# Substitutions in a minibinder against an HPt domain

The target is an HPt (histidine phosphotransfer) domain-containing protein from Gammaproteobacteria, possibly represented here by a single domain. Its site is mostly helical, with charged residues such as R13, R21, E24 and E31 alongside L14, I25, L28, L32 and the stretch from H57 to Y65. An 84-residue minibinder meets it with helices 2 and 3. All structures and binding effects are model predictions, and experiments might show otherwise.

Target sequence: MEELIIDWALADRLAGNSHERAKEILNLLIELLPEHRHDISTAYQEKNWPILERALHKLIGALCYCGTPRLTATAKKLHQSIKIKTARQSSREEYFHALLSEINEVIRAAST

Starting binder, the initial running best: MEELYEVIERLVEEYREGLINYEAFLIALTIEAFQFFDEEVREEGLSDRERRELLREYFEMMMDGYEDVEEFEEREERRRRRRR

The predicted pose of the binder on its target:
């Protein structure tokens, strides 16, 4: 079973059982995601792994409150791949493109 | 704001001591942050724009609490590896 783009049961629980809070938190995430996407993409394209690691850490810190399990998992995979010296470049590239796609999916879900 | 930072520090310490788990930490921090946020909105009579800006500030403080917990987890992981 695929994980949800937005898991509202999880988001509500993280927000102290308040659906209105969960929506506020998600809306705030949506406002921030374009900047996160830009910072991550720039760091990846420049192969600046220390900056990319920090950018991913910041994104994961925002995501942990939000009920976005697919995006969170994808961000963590890329983050871990940057921290492991033996990680393959093809895996990093796969995770990077998946992350950009998942960011776009969350933004699109909020627009509808 | 300084009062919320004191709550964050306490919750991080409770997590470090094993008194609460990770999900309980996140939930408690969210509940406390929004209690401070709601009170400030009520007391200051904020416009919609001012409320949104304040919400972002409180969310950034929540992210600081996450960073403290992650810093602790990294130290514990390194300690475990050395004891293997």
């Amino acid at each position: 079973m695929e994980e949800l783009i937005i898991d509202w049961a999880l988001a509500d629980r993280l927000a102290g059982n308040s659906h209105e809070r969960a929506k506020e938190i998600l809306n705030l995430l949506i406002e921030l995601l374009p900047e996160h996407r830009h910072d991550i993409s720039t760091a990846y394209q420049e192969k600046n792994w220390p900056i990319l690691e920090r950018a991913l850490h910041k994104l994961i810190g925002a995501l942990c409150y939000c009920g976005t399990p697919r995006l969170t998992a994808t961000a963590k995979k890329l983050h871990q791949s940057i921290k492991i010296k033996t990680a393959r470049q093809s895996s990093r590239e796969e995770y990077f493109h998946a992350l950009l796609s998942e960011i776009n999916e969350v933004i699109r879900a909020a627009s509808t | 704001m300084e009062e919320l930072y004191e709550v964050i520090e306490r919750l991080v310490e409770e997590y470090r001591e094993g008194l609460i788990n990770y999900e309980a930490f996140l939930i408690a921090l969210t509940i406390e942050a929004f209690q401070f946020f709601d009170e400030e909105v009520r007391e200051e009579g904020l416009s919609d724009r001012e409320r949104r800006e304040l919400l972002r500030e409180y969310f950034e403080m929540m992210m600081d609490g996450y960073e403290d917990v992650e810093e602790f987890e990294e130290r514990e992981e390194r300690r475990r590896r050395r004891r293997r």

## L26E

L26E replaces a leucine in binder helix 2 that rests against target L14, C64 and Y65. The mutant should bind far less avidly than the running best, and it is set aside. No reliable complex is predicted, probably because a carboxylate is costly to bury among these largely nonpolar groups.

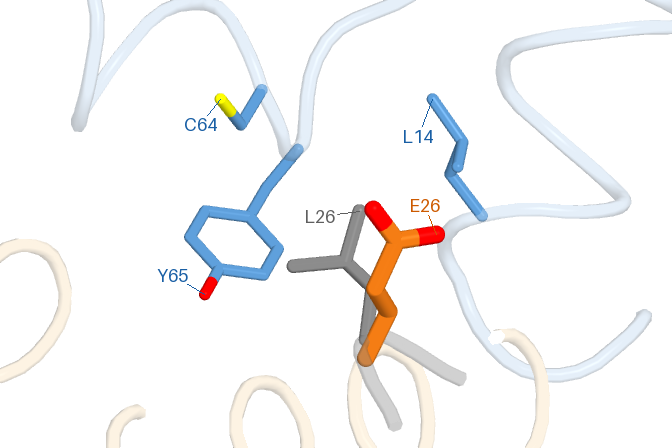
L26E beside target L14, C64 and Y65, with the old side chain gray, the new one orange and target residues blue. Only one of the repeated predictions is pictured each time, with dashes for its possible hydrogen bonds; some don't hold up in repeat predictions, and the text doesn't count them.

## L26M + R56K

This candidate changes L26 together with R56, which lies in binder helix 3 against target L28 and L32. Bearing both substitutions, the binder is predicted to bind with about unchanged strength, so the running best stays. M26 keeps target C64 and Y65 but loses L14, while K56 keeps L28, loses L32 and forms a salt bridge with E31. Binder L55 also gains contact with target E24, and binder E67 hydrogen-bonds to target H57. Gains and losses may cancel.

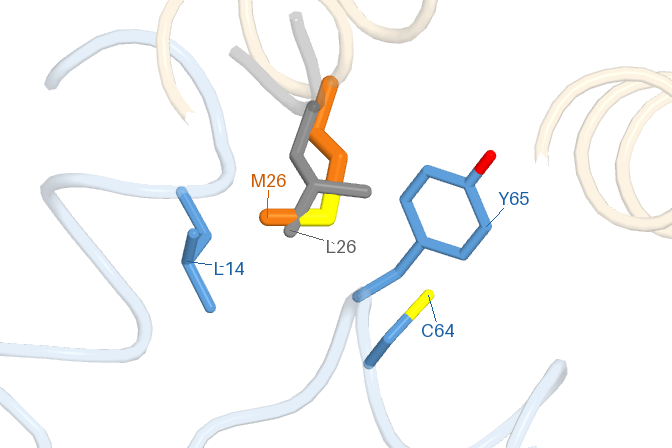
L26M with target L14, C64 and Y65.

## L55M

Binder L55, in helix 3, only grazes target E24 and L28. Were the binder to take on L55M, the predicted result would be a large loss of binding, and the substitution is dropped. M55 makes equally little contact, but the pose shifts. Binder E23 and L26 leave target R13 and L14, respectively, as binder I27 and T30 move against target Y65. The local contacts do not explain the shift.

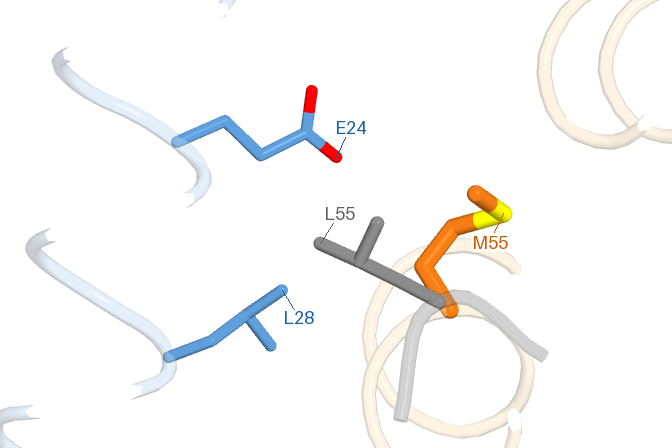
L55M with target E24 and L28.

## L26V + L29F

Both substitutions lie in binder helix 2, where L26 touches target L14, C64 and Y65, and L29 also touches Y65. The mutant should bind less avidly than the running best, which stays. V26 reaches only Y65, and F29 gains no new partner. Valine may underfill the space, or phenylalanine may crowd it, but their effects cannot be separated.

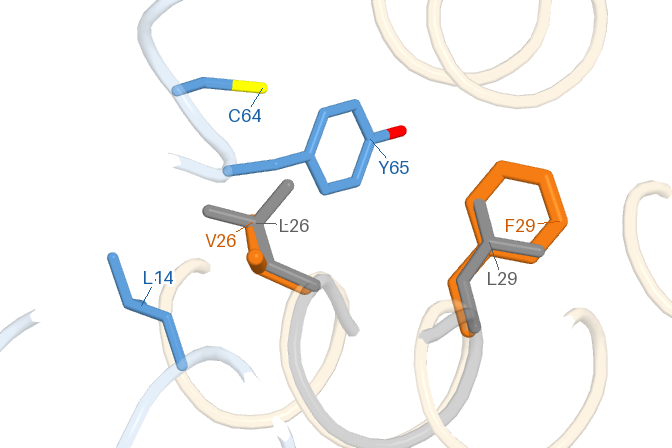
L26V + L29F with target L14, C64 and Y65.

## M62F

M62, in binder helix 3, lies against target Y65 and shares a backbone hydrogen bond with it. Bearing M62F, the binder is predicted to bind far less strongly, and the candidate is discarded. It has no dependable pose. A rigid ring may be unable to fit where flexible methionine does.

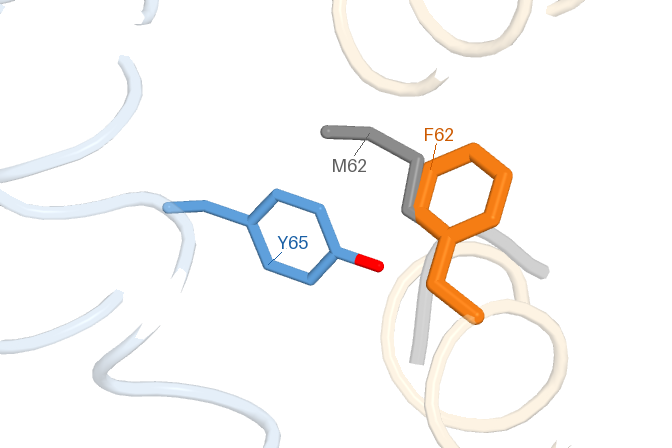
M62F with target Y65.

## R56K

Here the binder's R56, which contacts target L28 and L32, changes alone. Were the binder to take on R56K, the predicted result would be an improvement in binding, and this candidate becomes the running best. K56 retains target L28 but not L32, and neighboring binder L55 settles against target E24. Lysine keeps the positive charge with a smaller end group, which may let helix 3 seat better. By inference, L26M offset this benefit in the earlier pair.

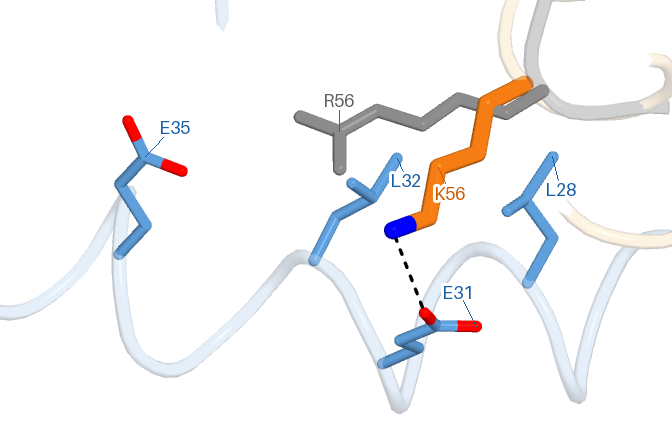
R56K with target L28, E31, L32 and E35.

## Y66I

Binder Y66, in helix 3, covers target H57, I60, G61 and C64. The Y66I mutant should bind less avidly than the running best and is not kept. I66 reaches only G61 and C64, while binder M63 trades target K58 for G61. Glycine leaves an open surface on the target helix, which a short, branched side chain probably covers less well than a ring.

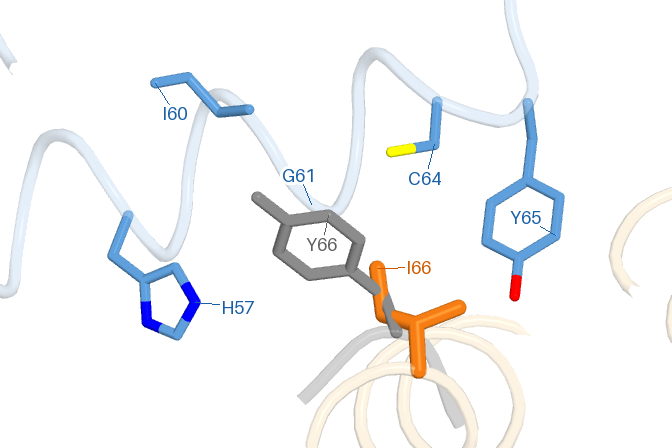
Y66I with target H57, I60, G61, C64 and Y65.

## I31V + Y66W

I31, in binder helix 2, contacts the target's loop residue G16, while Y66 spans target H57, I60, G61 and C64. Bearing both substitutions, the binder is predicted to bind more strongly, so the running best now carries R56K + I31V + Y66W.

W66 keeps the tyrosine's partners and adds target Y65, whereas V31 scarcely reaches G16. Binder M63 gains target G61, and binder E70 leaves target H57. Wider coverage by the indole ring is a plausible reason for the gain, although neither substitution is tested alone.

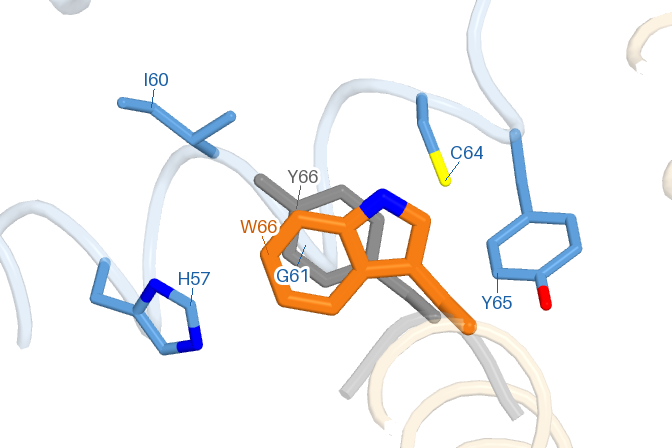
Y66W with target H57, I60, G61, C64 and Y65.

## R52K

In the running best, R52 of binder helix 3 hydrogen-bonds to the backbone of target N27, touches L28 and forms a salt bridge with E31. Were the binder to take on R52K, essentially no change in binding would be expected, and arginine stays. K52 lies against E31 and preserves the salt bridge but gives up N27 and L28, suggesting that those contacts are dispensable.

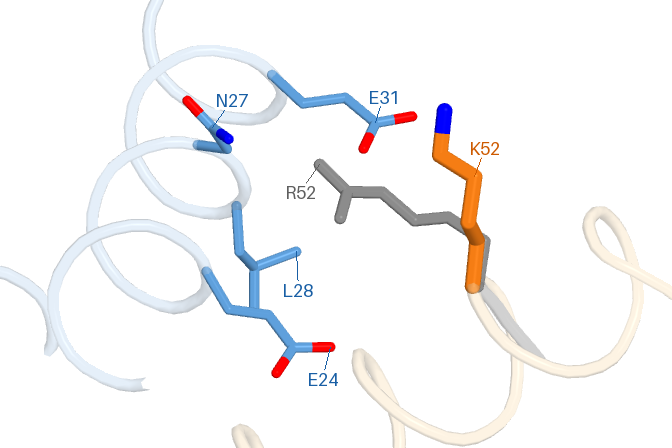
R52K with target E24, N27, L28 and E31.

## D38K + D68A

D38, in binder helix 2, forms a salt bridge with target R21, while D68, in helix 3, has no consistent target partner. The mutant should bind far less avidly than the running best and is set aside. Its placement on the target is uncertain. Repulsion between binder K38 and target R21 is a likely cause, though D68A may contribute.

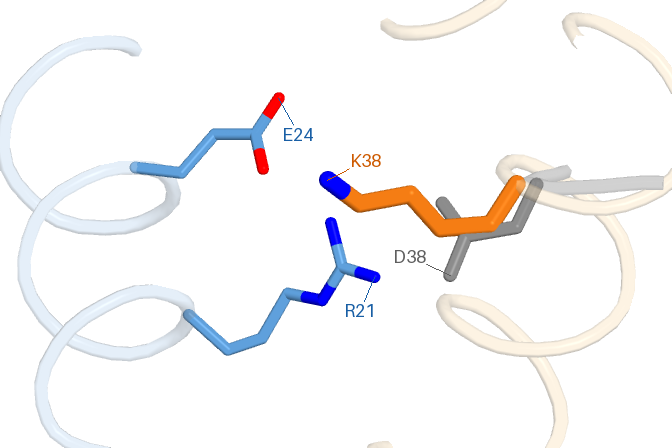
D38K, laid onto the earlier design's pose, with target R21 and E24.

## L26I

L26I puts an isomer in place of the binder leucine that meets target L14, C64 and Y65. Bearing it, the binder is predicted to bind with about unchanged strength, and leucine is retained. I26 touches only Y65. Binder F34 gains target E24 as binder L55 loses it, and target R21 parts from both binder D38 and the like-charged binder R51.

These changes may balance. Since V26 also touched only Y65, the lost L14 and C64 contacts are unlikely to explain the L26V + L29F result by themselves.

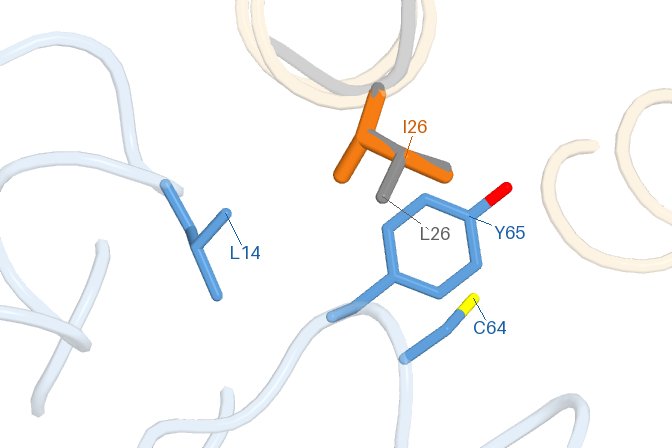
L26I with target L14, C64 and Y65.

## E23R

E23, in binder helix 2, lies along target R13 and forms a salt bridge with it. Were the binder to take on E23R, the predicted result would be a large loss of binding, so glutamate stays. No trustworthy pose emerges, probably because an attractive pair becomes two adjacent positive charges.

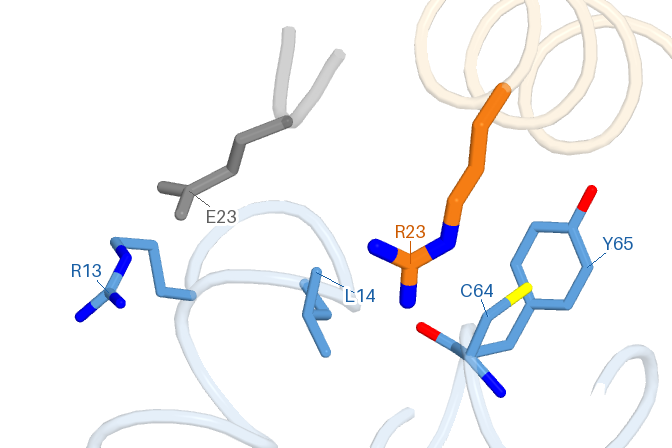
E23R, laid onto the earlier design's pose, with target R13, L14, C64 and Y65.

## R52H

R52H replaces the binder arginine that contacts target N27, L28 and E31. The mutant should bind about as the running best does and is not adopted. H52 rests against E31 and hydrogen-bonds to it. A polar link to that glutamate appears sufficient, even without a salt bridge.

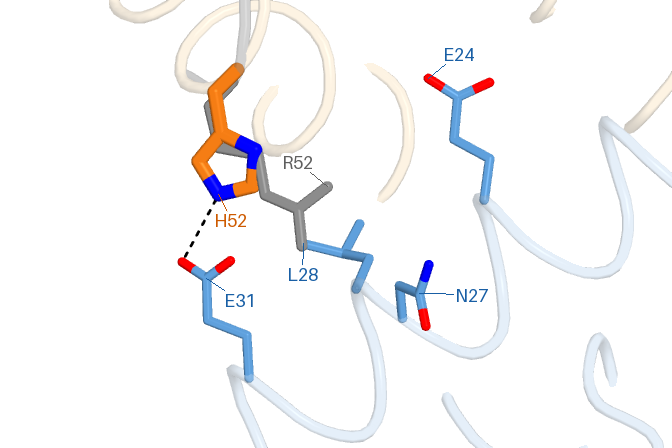
R52H with target E24, N27, L28 and E31.

## T30G + Q35D

In helix 2 of the running best, T30 lightly brushes target L14, A15, I25 and Y65, while Q35 has no lasting target contact. Bearing both substitutions, the binder is predicted to bind far less strongly, and the pair is dropped.

G30 grazes target L14 and G16, and D35 finds no partner. Binder F34 gains target A15, but binder E23 loses its packing against target R13, binder I27 leaves target L14, and binder K56 loses the salt bridge it has with target E31 in the running best. Glycine and aspartate both favor helices poorly, so either could unsettle helix 2.

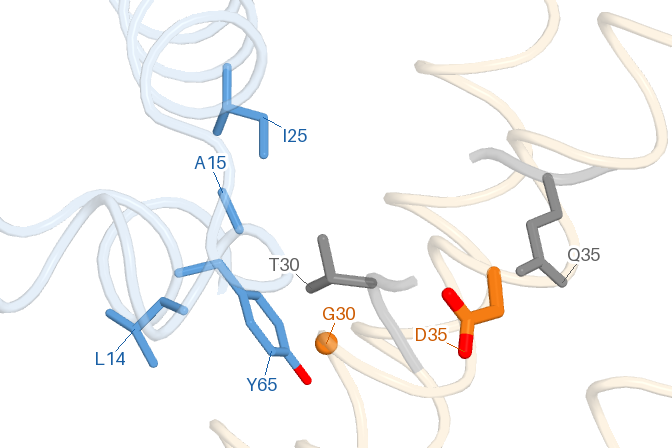
T30G + Q35D with target L14, A15, I25 and Y65.

## E67Q

E67, in binder helix 3, touches and hydrogen-bonds to target H57. Were the binder to take on E67Q, essentially no change in binding would be expected, so the running best stands. Q67 preserves both interactions, suggesting that the negative charge is unnecessary here.

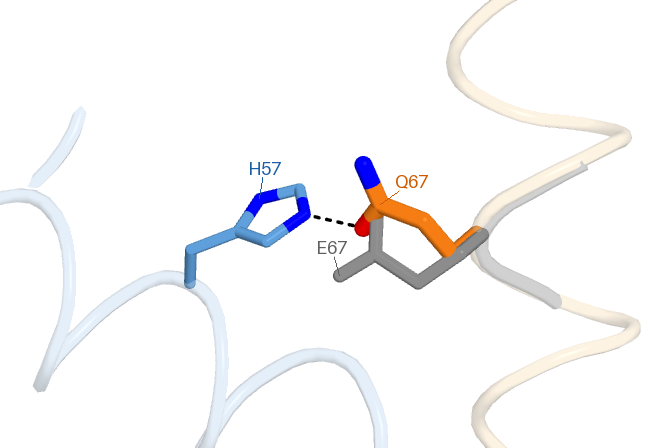
E67Q with target H57.

## F37Y + M63V

F37, in binder helix 2, just reaches target R21 and E24, while M63, in helix 3, lies over target K58, G61 and A62. The mutant should bind about as the running best does and is not carried forward.

Y37 grazes only E24, and V63 keeps only G61. Binder K56 trades its salt bridge with target E31 for contact with L32, binder E67 loses its hydrogen bond to target H57, and binder R51 moves away from target R21. Relief of that repulsion may help offset the losses.

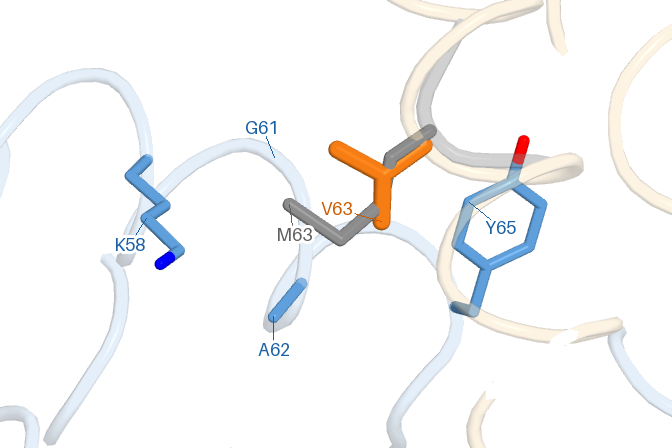
M63V with target K58, G61, A62 and Y65.

## F34A + R52M

F34, in binder helix 2, sits against target R21 and I25, while binder R52 engages target N27, L28 and E31. Bearing both substitutions, the binder is predicted to bind far less strongly, and the candidate is discarded. No reliable complex is modelled. Alanine removes a large nonpolar surface, and methionine cannot supply the polar link to E31 that arginine, lysine and histidine all make. Either or both could be responsible.

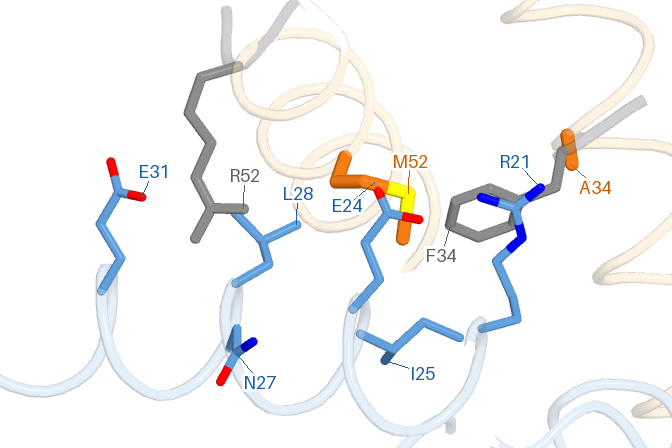
F34A + R52M, laid onto the earlier design's pose, with target R21, E24, I25, N27, L28 and E31.

## L26Y

L26Y places an aromatic ring where the binder's leucine meets target L14, C64 and Y65. Were the binder to take it on, the predicted result would be a large loss of binding, so leucine stays.

Y26 keeps C64 and Y65 but loses L14. Binder E74 gains a salt bridge with target K83, while packing of binder E23 and L55 against target R13 and E24, respectively, disappears, as does the hydrogen bond from binder R52 to target N27. The ring is probably too bulky and displaces the binder.

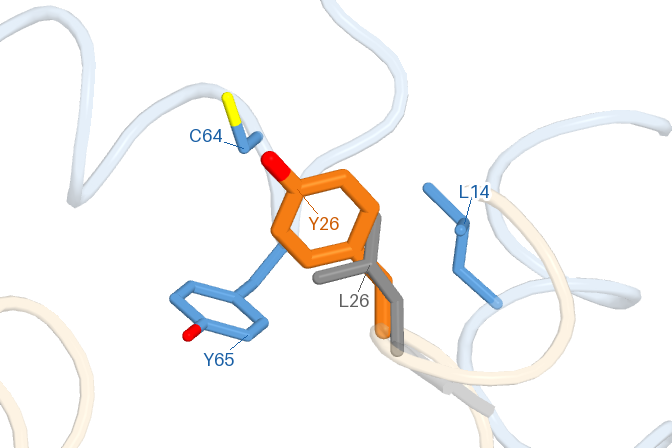
L26Y with target L14, C64 and Y65.

## The resulting design

The overall best carries I31V + R56K + Y66W. It is predicted to bind far better than the starting binder, and its interface is modelled with confidence.

Final sequence: MEELYEVIERLVEEYREGLINYEAFLIALTVEAFQFFDEEVREEGLSDRERRELLKEYFEMMMDGWEDVEEFEEREERRRRRRR

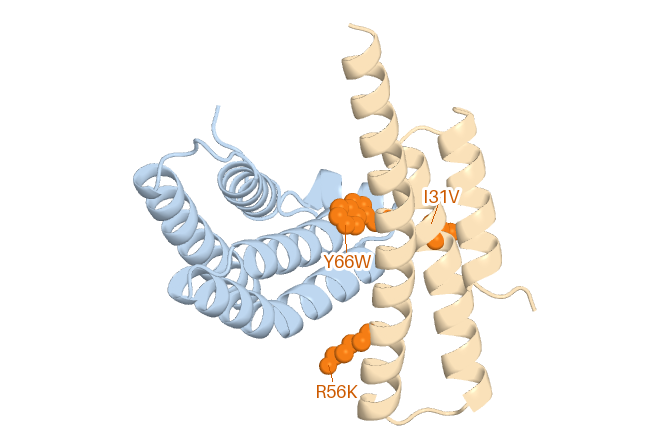
The whole final complex, with the target pale blue, the binder pale orange and side chains that differ from the start as orange spheres.

## What the target wants from a binder

The predictions favor close nonpolar packing around target Y65. Binder position 26 suits a medium-sized aliphatic residue, leucine or isoleucine, and position 62 favors methionine over phenylalanine. Position 66 favors a broad aromatic ring across target H57 to C64, with tryptophan the best seen, though only alongside I31V. Binder F59, against target L28, L32, A62 and Y65, and binder I27, against target R13 and L14, also carry the modelled interface but are never varied.

Around this core, the predictions favor an acid at binder position 23 facing target R13, and lysine over arginine at 56 near target L28 and E31. Binder D38 and F34, both beside target R21, appear worth keeping, although the evidence comes from paired substitutions. Binder position 52 accepts arginine, lysine or histidine opposite target E31, and 67 accepts glutamate or glutamine opposite target H57.

The predictions disfavor glutamate or tyrosine at binder position 26, positive charge at 23 and probably 38, isoleucine at 66, and the helix-weakening pair T30G + Q35D. They also disfavor methionine at 55, a position that matters even when its direct contacts are light.